Engineer: The surface this nanobody covers is a C-terminal helix and the neighboring N-terminal stretch of UPF0235 protein CK551_01920, from Planctomycetota.

The target sequence is: MPKIALHPDGLVLSIRVQPGARKNSIHGVHDGALKVSVQAAPEDGKANDAIMELLKKSLSIKRNQIEMLSGQTSRNKKILIRELKLEELAQKIHTLI

The starting nanobody is: DVQLVESGGGLVQAGGSLGLSCAASGTIGSINIMGWYRQAPGKQREMVATSTSSGTTNYADSAKGRFTISRDNAKNTVYLQMNSLKPEDTAVYYCNYLSLDSRGYLVAYWGQGTQVTVSS

Predicted starting complex, target first:
């Protein structure tokens, strides 16, 4: 099951990225992290942009609610979600997985 | 640990209605999302409806306009009113309780399921 951590500015999700996939999707959990596939290669920030857009769409939130806290060049990333209650994020995540 | 007891399933004609209920007991966490999932033979279990403790609801497209989830937080009980039932609604309906453990991991608890059969 996914882990949701508290942060002063919101809530934190861990994600594990599979770049170069056939399509962009959220498709499971690995060690508390959401498994995320993106078509984009891992270079030049394109994968990061695709991840942020996928999270925006999948969680039905605004882009400015989403910030990459760490892992800009790593497959293991920490994502800050602003302006969303813990139960609301948990409900959204449970529906996706 | 949380225990879930579903009731209200049964056999109903197409176009009919059924009400399901599910009571949660045991250690109830501060995160308290309850809902209904269903599984028809040969199909994957799918979400039908969920509700947060504050009453924020989420419905599958197949349920919108026909099913209503509600809850009684004092009794830790969730309800599913199913109207305009169709044969394709035939499935085992499972109560779900979702919380967080002390490490921040989501934890899901499942009821034993209640059969809903809709005859044409």
């Amino acid at each position: 099951m996914p882990k949701i951590a508290l942060h002063p500015d919101g809530l934190v999700l861990s994600i594990r990225v599979q770049p170069g996939a056939r399509k962009n999707s959220i498709h499971g959990v690995h060690d508390g992290a959401l498994k995320v596939s993106v078509q984009a290669a891992p270079e030049d920030g394109k994968a990061n942009d695709a991840i942020m857009e996928l999270l925006k769409k999948s969680l039905s939130i605004k882009r400015n609610q989403i910030e990459m806290l760490s892992g800009q060049t790593s497959r293991n990333k920490k994502i800050l979600i602003r302006e969303l209650k813990l139960e609301e994020l948990a409900q959204k995540i449970h529906t996706l997985i | 640990d949380v225990q879930l007891v579903e009731s209200g399933g049964g056999l109903v004609q197409a176009g009919g209605s059924l009400g399901l209920s599910c009571a949660a007991s045991g250690t109830i966490g501060s995160i308290n999302i309850m809902g209904w999932y269903r599984q028809a033979p040969g199909k994957q279990r799918e979400m039908v409806a969920t509700s947060t403790s504050s009453g924020t609801t989420n419905y599958a497209d197949s349920a919108k306009g026909r099913f209503t989830i509600s809850r009684d937080n004092a009794k830790n009980t969730v309800y599913l009113q199913m109207n305009s039932l169709k044969p394709e609604d035939t499935a085992v309906y499972y109560c779900n309780y979702l919380s967080l453990d002390s490490r921040g991991y989501l934890v899901a608890y499942w009821g034993q399921g209640t059969q809903v059969t809709v005859s044409s």

With each chain numbered sequentially, how do they meet?

Analyst: All structures and binding effects here come from computation, not measurement. The binder's CDR1 and CDR2 meet Glu87 and Gln91 on the target helix, while its Tyr37 and Asn96 hydrogen-bond to His94. CDR3 reaches both the helix and the target's N-terminus.

Engineer: Take S53I with L106F. The binder's Ser53 hydrogen-bonds to target Glu87. Its Leu106 packs against Met1, Pro2, Ile4, Ala90 and Ile93, with a backbone bond to Pro2.

Analyst: This is a poorer predicted binder. Ile53 has no hydroxyl and makes no lasting contact. Phe106 reaches target Leu86 but loses Pro2 and Ile93, so either mutation could be responsible. The start remains the working design.

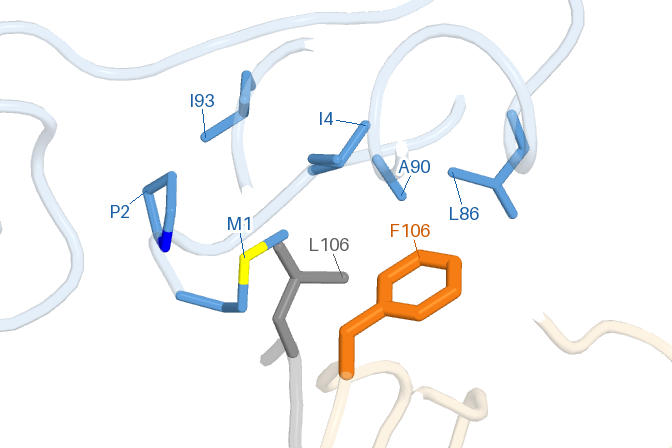
L106F near target Met1, Pro2, Ile4 and Ala90, with the old side chain gray, the new one orange and target residues blue. In every panel, a dashed line is a polar contact in that particular model; the text follows the consensus of the predictions, so the two can differ.

Engineer: What about N32Q and I33Y? In CDR1, Asn32 makes a backbone hydrogen bond to target Glu87, and Ile33 lies against Glu87, Ala90 and Gln91.

Analyst: The pair is predicted to be strongly deleterious. No reliable pose emerges, so crowding of the helix by tyrosine is only a guess.

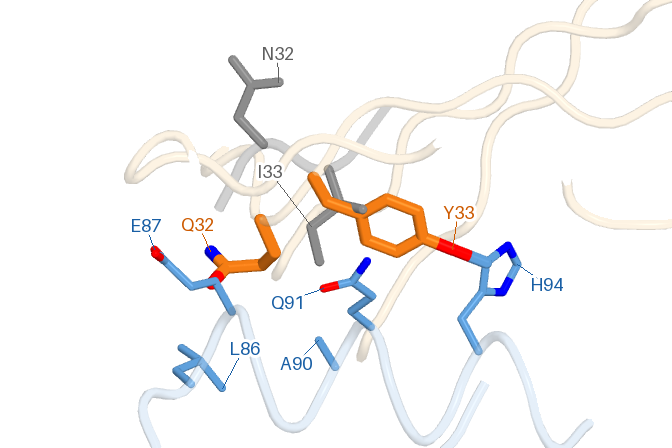
N32Q and I33Y with target Glu87, Ala90 and Gln91.

Engineer: Next come T57R and L100I. Thr57 in CDR2 only grazes target Gln91, and Leu100 in CDR3 rests on Leu86.

Analyst: This is a better predicted binder and becomes the working design. Ile100 touches target Ala90 as well as Leu86, while Arg57 stays peripheral. Binder Ser54 gains a hydrogen bond to Glu87, though Asn32 and Ser53 lose their backbone bonds to it. Isoleucine's branching may suit this nonpolar patch, but its effect is not isolated.

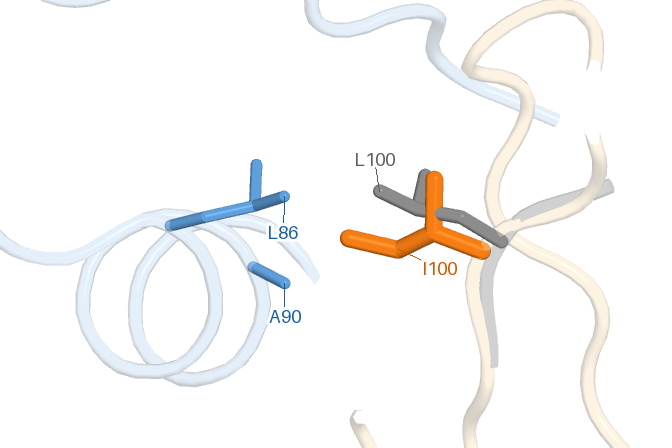
L100I beside target Leu86 and Ala90.

Engineer: How do Y105N and L106Y fare? The binder's Tyr105 lies against target Lys3 and Gly32, and Leu106 bridges the N-terminus and Ala90.

Analyst: The design is expected to be a much weaker binder, and its placement is uncertain. Shrinking one side chain while enlarging its neighbor plausibly unsettles CDR3.

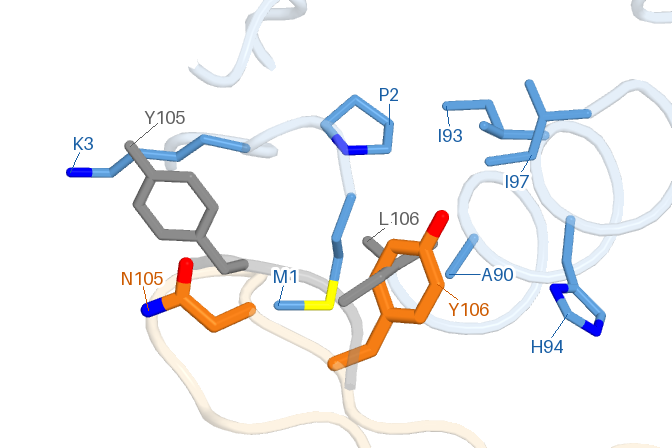
Y105N and L106Y near target Met1, Pro2, Lys3 and Ala90.

Engineer: Suppose L106Y comes with N58I instead. The binder's Asn58 now just brushes target Gln91 and Thr95, while Leu106 holds Met1, Pro2, Ile4 and Ala90.

Analyst: That gives a far poorer predicted binder. Ile58 packs against Gln91, but Tyr106 keeps only Met1 and Ala90, losing the backbone bond to Pro2. As with phenylalanine, a ring may fit badly between the helix and the N-terminus.

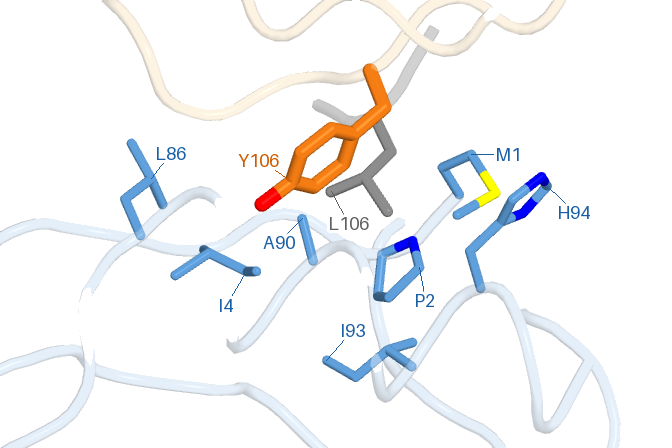
L106Y among target Met1, Pro2, Ile4 and Ala90.

Engineer: And I31L with Y105G? The binder's Ile31 touches target Glu87, and Tyr105 covers Lys3 and Gly32.

Analyst: Together they are predicted to be highly deleterious, with no dependable pose. Glycine removes the ring and could loosen the loop, though Leu31 may contribute too.

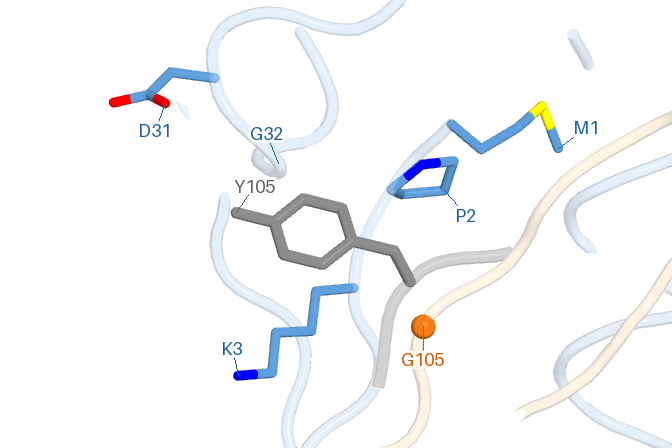
Y105G near target Lys3 and Gly32.

Engineer: Consider Y105M and A108L. Alongside Tyr105 on target Lys3 and Gly32, the binder's Ala108 hardly reaches Met1 and His94.

Analyst: A much weaker binder is expected. Met105 touches Pro2 and Lys3 but loses Gly32, and Leu108 packs against Met1 and His94. With contacts added as well as lost, they do not explain so large a drop.

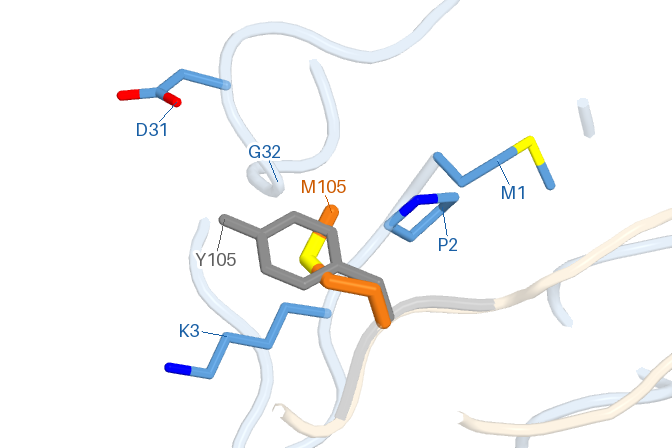
Y105M with target Pro2, Lys3 and Gly32.

Engineer: What happens with L98V and R103K, both in CDR3? Leu98 sits against target Ala90 and His94, and Arg103 skims Lys3.

Analyst: The pair is predicted to be beneficial, and both enter the working design. Val98 keeps only His94, and Lys103 remains marginal. However, binder Leu106 gains His94, and Ile33 trades Glu87 for Ala90. The smaller valine may let its neighbors settle against the helix, although the two mutations cannot be separated.

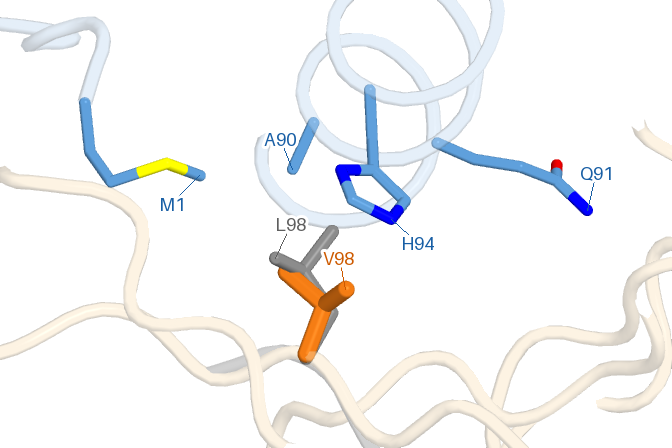
L98V beside target Ala90 and His94.

Engineer: Now G104N and Y105S. The binder's Gly104 makes a backbone-to-backbone hydrogen bond with target Ile4, and Tyr105 rests on Lys3.

Analyst: This is a much poorer predicted binder. Asn104 preserves the bond, but Ser105 scarcely reaches Pro2 and Lys3, and binder Leu106 loses His94. Serine is probably too short to cover the lysine's nonpolar stem.

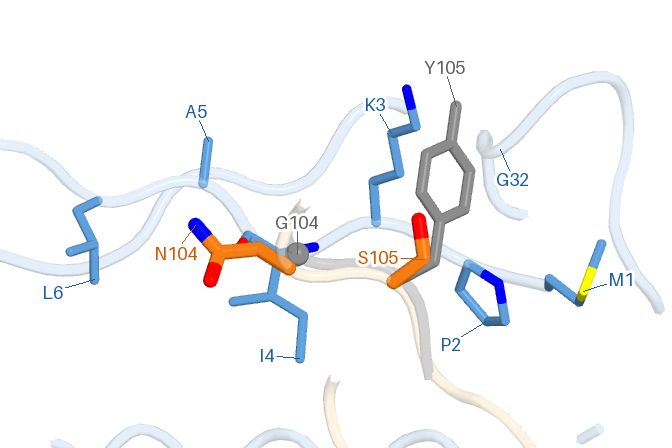
G104N and Y105S along target Pro2, Lys3 and Ile4.

Engineer: What if Y105M is paired with A108T? Tyr105 has target Lys3 as its partner, and Ala108 only skirts Met1 and His94.

Analyst: It is expected to be a weaker binder. Met105 spreads over Met1, Pro2 and Lys3, Thr108 adds little, and binder Leu106 again loses His94. A flexible chain may support the loop less well than tyrosine, despite touching more residues.

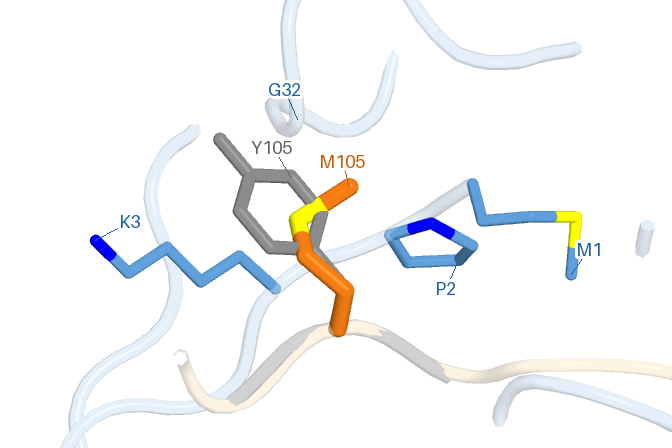
Y105M against target Met1, Pro2 and Lys3.

Engineer: Then I100V with L106E? The binder's Ile100 covers target Leu86 and Ala90, and Leu106 contacts Met1, Pro2, Ile4, Ala90 and His94.

Analyst: These are predicted to be severely deleterious, and no trustworthy pose results. Glutamate would put a charge among largely nonpolar neighbors, a likely cost, while valine trims the adjacent packing.

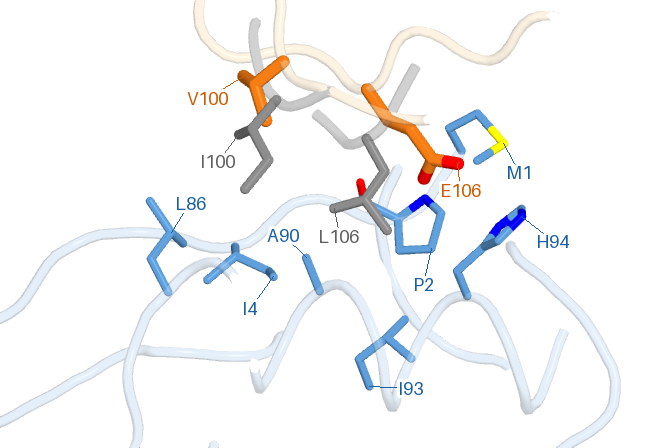
I100V and L106E laid onto the earlier design's pose, near target Ile4, Leu86 and Ala90.

Engineer: Take T50Y and Y105F. Thr50 in CDR2 hydrogen-bonds to target Gln91, and Tyr105 leans on Lys3.

Analyst: The result is a far poorer predicted binder. Phe105 keeps Lys3 and adds Gly32, while Tyr50 packs against Gln91 without the hydrogen bond. Binder Tyr37 switches from His94 to Gln91, and Thr52 loses Gln91. That rearrangement suggests bulk at position 50 is the larger problem.

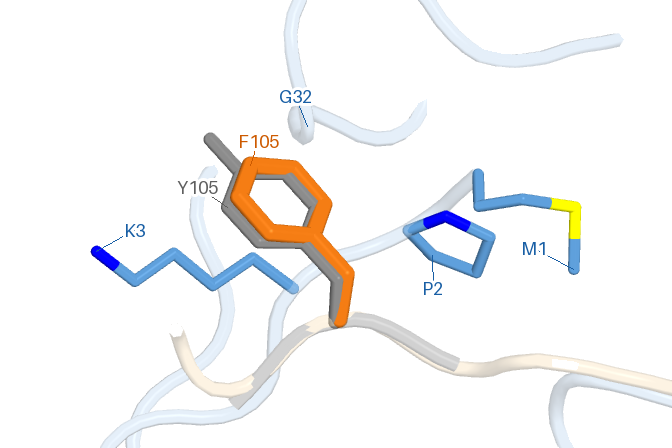
Y105F with target Lys3 and Gly32.

Engineer: How about T52S and G104K? The binder's Thr52 lies against target Glu87 and Gln91, and Gly104 pairs with the backbone of Ile4.

Analyst: This design is expected to be a far weaker binder, with an unresolved pose. Serine gives up a methyl group, and lysine adds positive charge near target Lys3; either might matter.

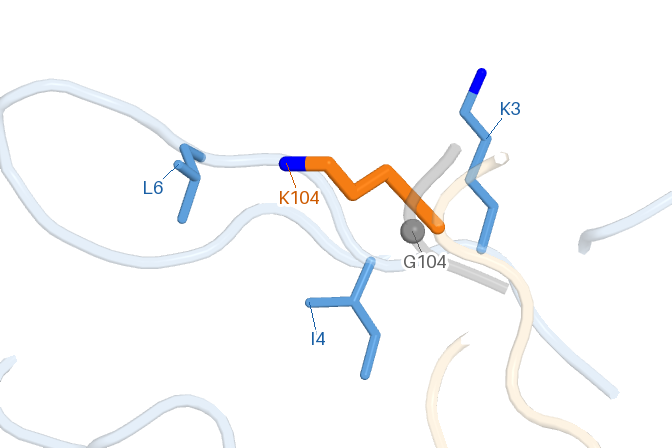
G104K near target Lys3, Ile4 and Leu6.

Engineer: And T56Y with L106Y? Thr56 in CDR2 makes a backbone hydrogen bond to target Gln91, while Leu106 spans the N-terminus, Ala90 and His94.

Analyst: The combination is predicted to be strongly deleterious and cannot be placed with confidence. Tyr106 has now fared badly with three different partners, which casts suspicion on it without clearing Tyr56.

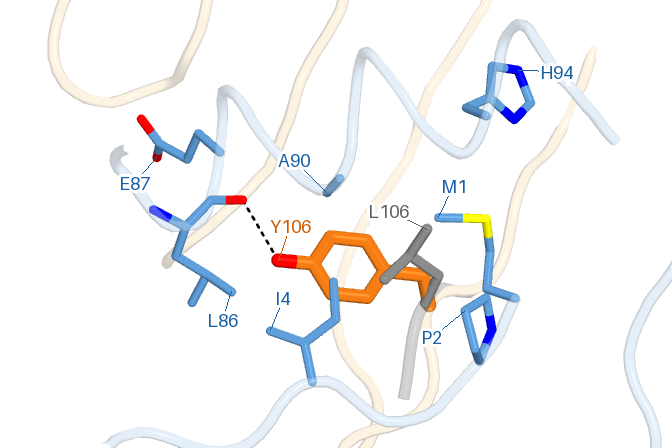
L106Y near target Met1, Pro2, Ala90 and His94.

Engineer: What of T50F and N96D? The binder's Thr50 hydrogen-bonds to target Gln91, and Asn96 both bonds to and packs against His94.

Analyst: They make a much poorer predicted binder. Asp96 retains the bond but not the packing. Phe50 touches Gln91 without bonding, and binder Thr52 and Thr56 lose their contacts with it. Again, a ring here seems to disturb the threonines around the glutamine.

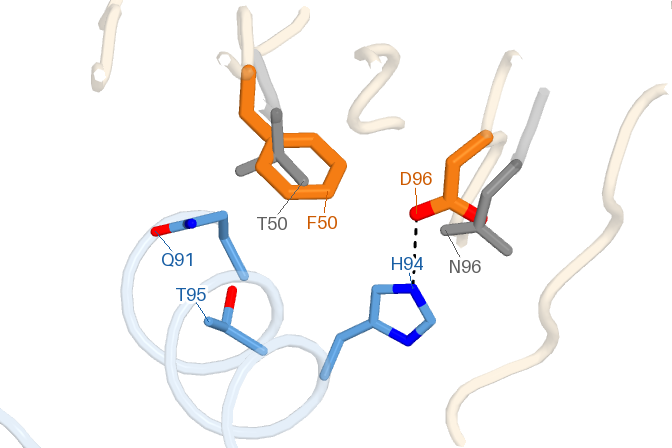
T50F and N96D with target Gln91, His94 and Thr95.

Engineer: Next are I33V and R57T, the latter restoring the original residue. The binder's Ile33 contacts target Ala90 and Gln91, and Arg57 grazes Gln91.

Analyst: This is expected to be a stronger binder and becomes the working design. Val33 keeps only Gln91, and Thr57 stays peripheral. Binder Asn32 regains its backbone bond to Glu87, while Thr52 and Thr56 now pack against Glu88. Smaller side chains may let both loops sit closer, though neither mutation earns the credit alone.

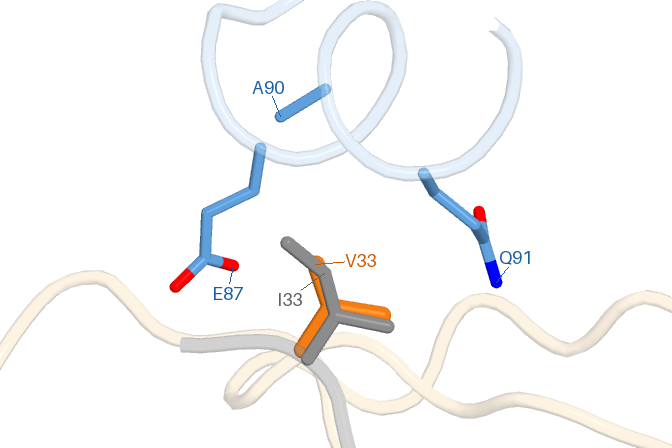
I33V beside target Glu87, Ala90 and Gln91.

Engineer: What about N58D with G104R? The binder's Asn58 lightly touches target Gln91 and Thr95, and Gly104 bonds to the backbone of Ile4.

Analyst: A far weaker binder is expected. Asp58 remains marginal, and Arg104 keeps the backbone bond while adding contacts with Lys3 and Leu6. Yet binder Asn32 and Ser53 lose their bonds to Glu87, with only Ser54 gaining one. The mutations may shift the binder along the helix.

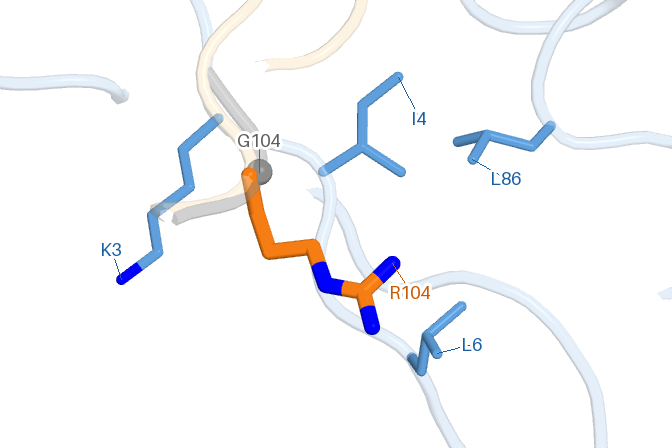
G104R with target Lys3, Ile4 and Leu6.

Engineer: Which design comes out best overall?

Analyst: The one carrying I33V, L98V, L100I and R103K. It is a far better predicted binder than the start, with a confidently modelled interface.

Its sequence is: DVQLVESGGGLVQAGGSLGLSCAASGTIGSINVMGWYRQAPGKQREMVATSTSSGTTNYADSAKGRFTISRDNAKNTVYLQMNSLKPEDTAVYYCNYVSIDSKGYLVAYWGQGTQVTVSS

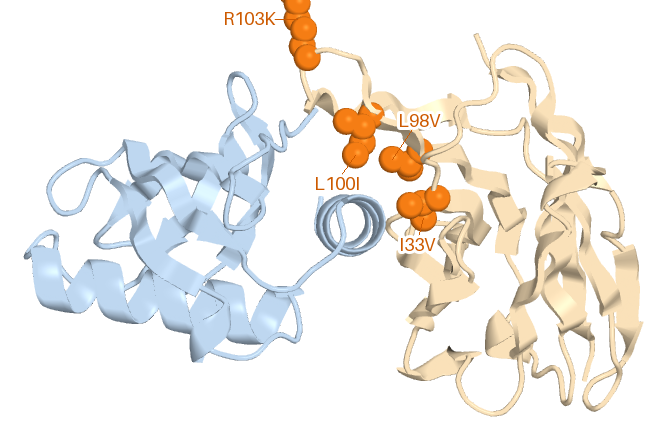
The whole final complex, with the target pale blue, the binder pale orange and side chains that differ from the start as orange spheres.

Engineer: So what does this target want from a binder?

Analyst: Along the helix, the predictions favor small polar residues: Asn32 and Ser53 bonding to target Glu87, threonines at 50, 52 and 56 around Gln91 and Glu88, and Asn96 bonding to His94, with Tyr37 packed alongside. Between them they favor compact branched side chains, with Val33 on target Gln91, Val98 on His94, and Ile100 on Leu86 and Ala90.

At the target's N-terminus, they favor binder Gly104 and Leu106 making backbone bonds to Ile4 and Pro2, with Tyr105 over Lys3. Leucine at 106 appears especially well suited, since it also reaches the helix.

Mutations came in pairs, so individual blame is tentative. Still, the predictions argue against rings at binder positions 33, 50 and 106, a charge at 106, side chains at 104 and nonaromatic replacements at 105. Extra contacts from a larger residue count for little when nearby hydrogen bonds and packing are lost.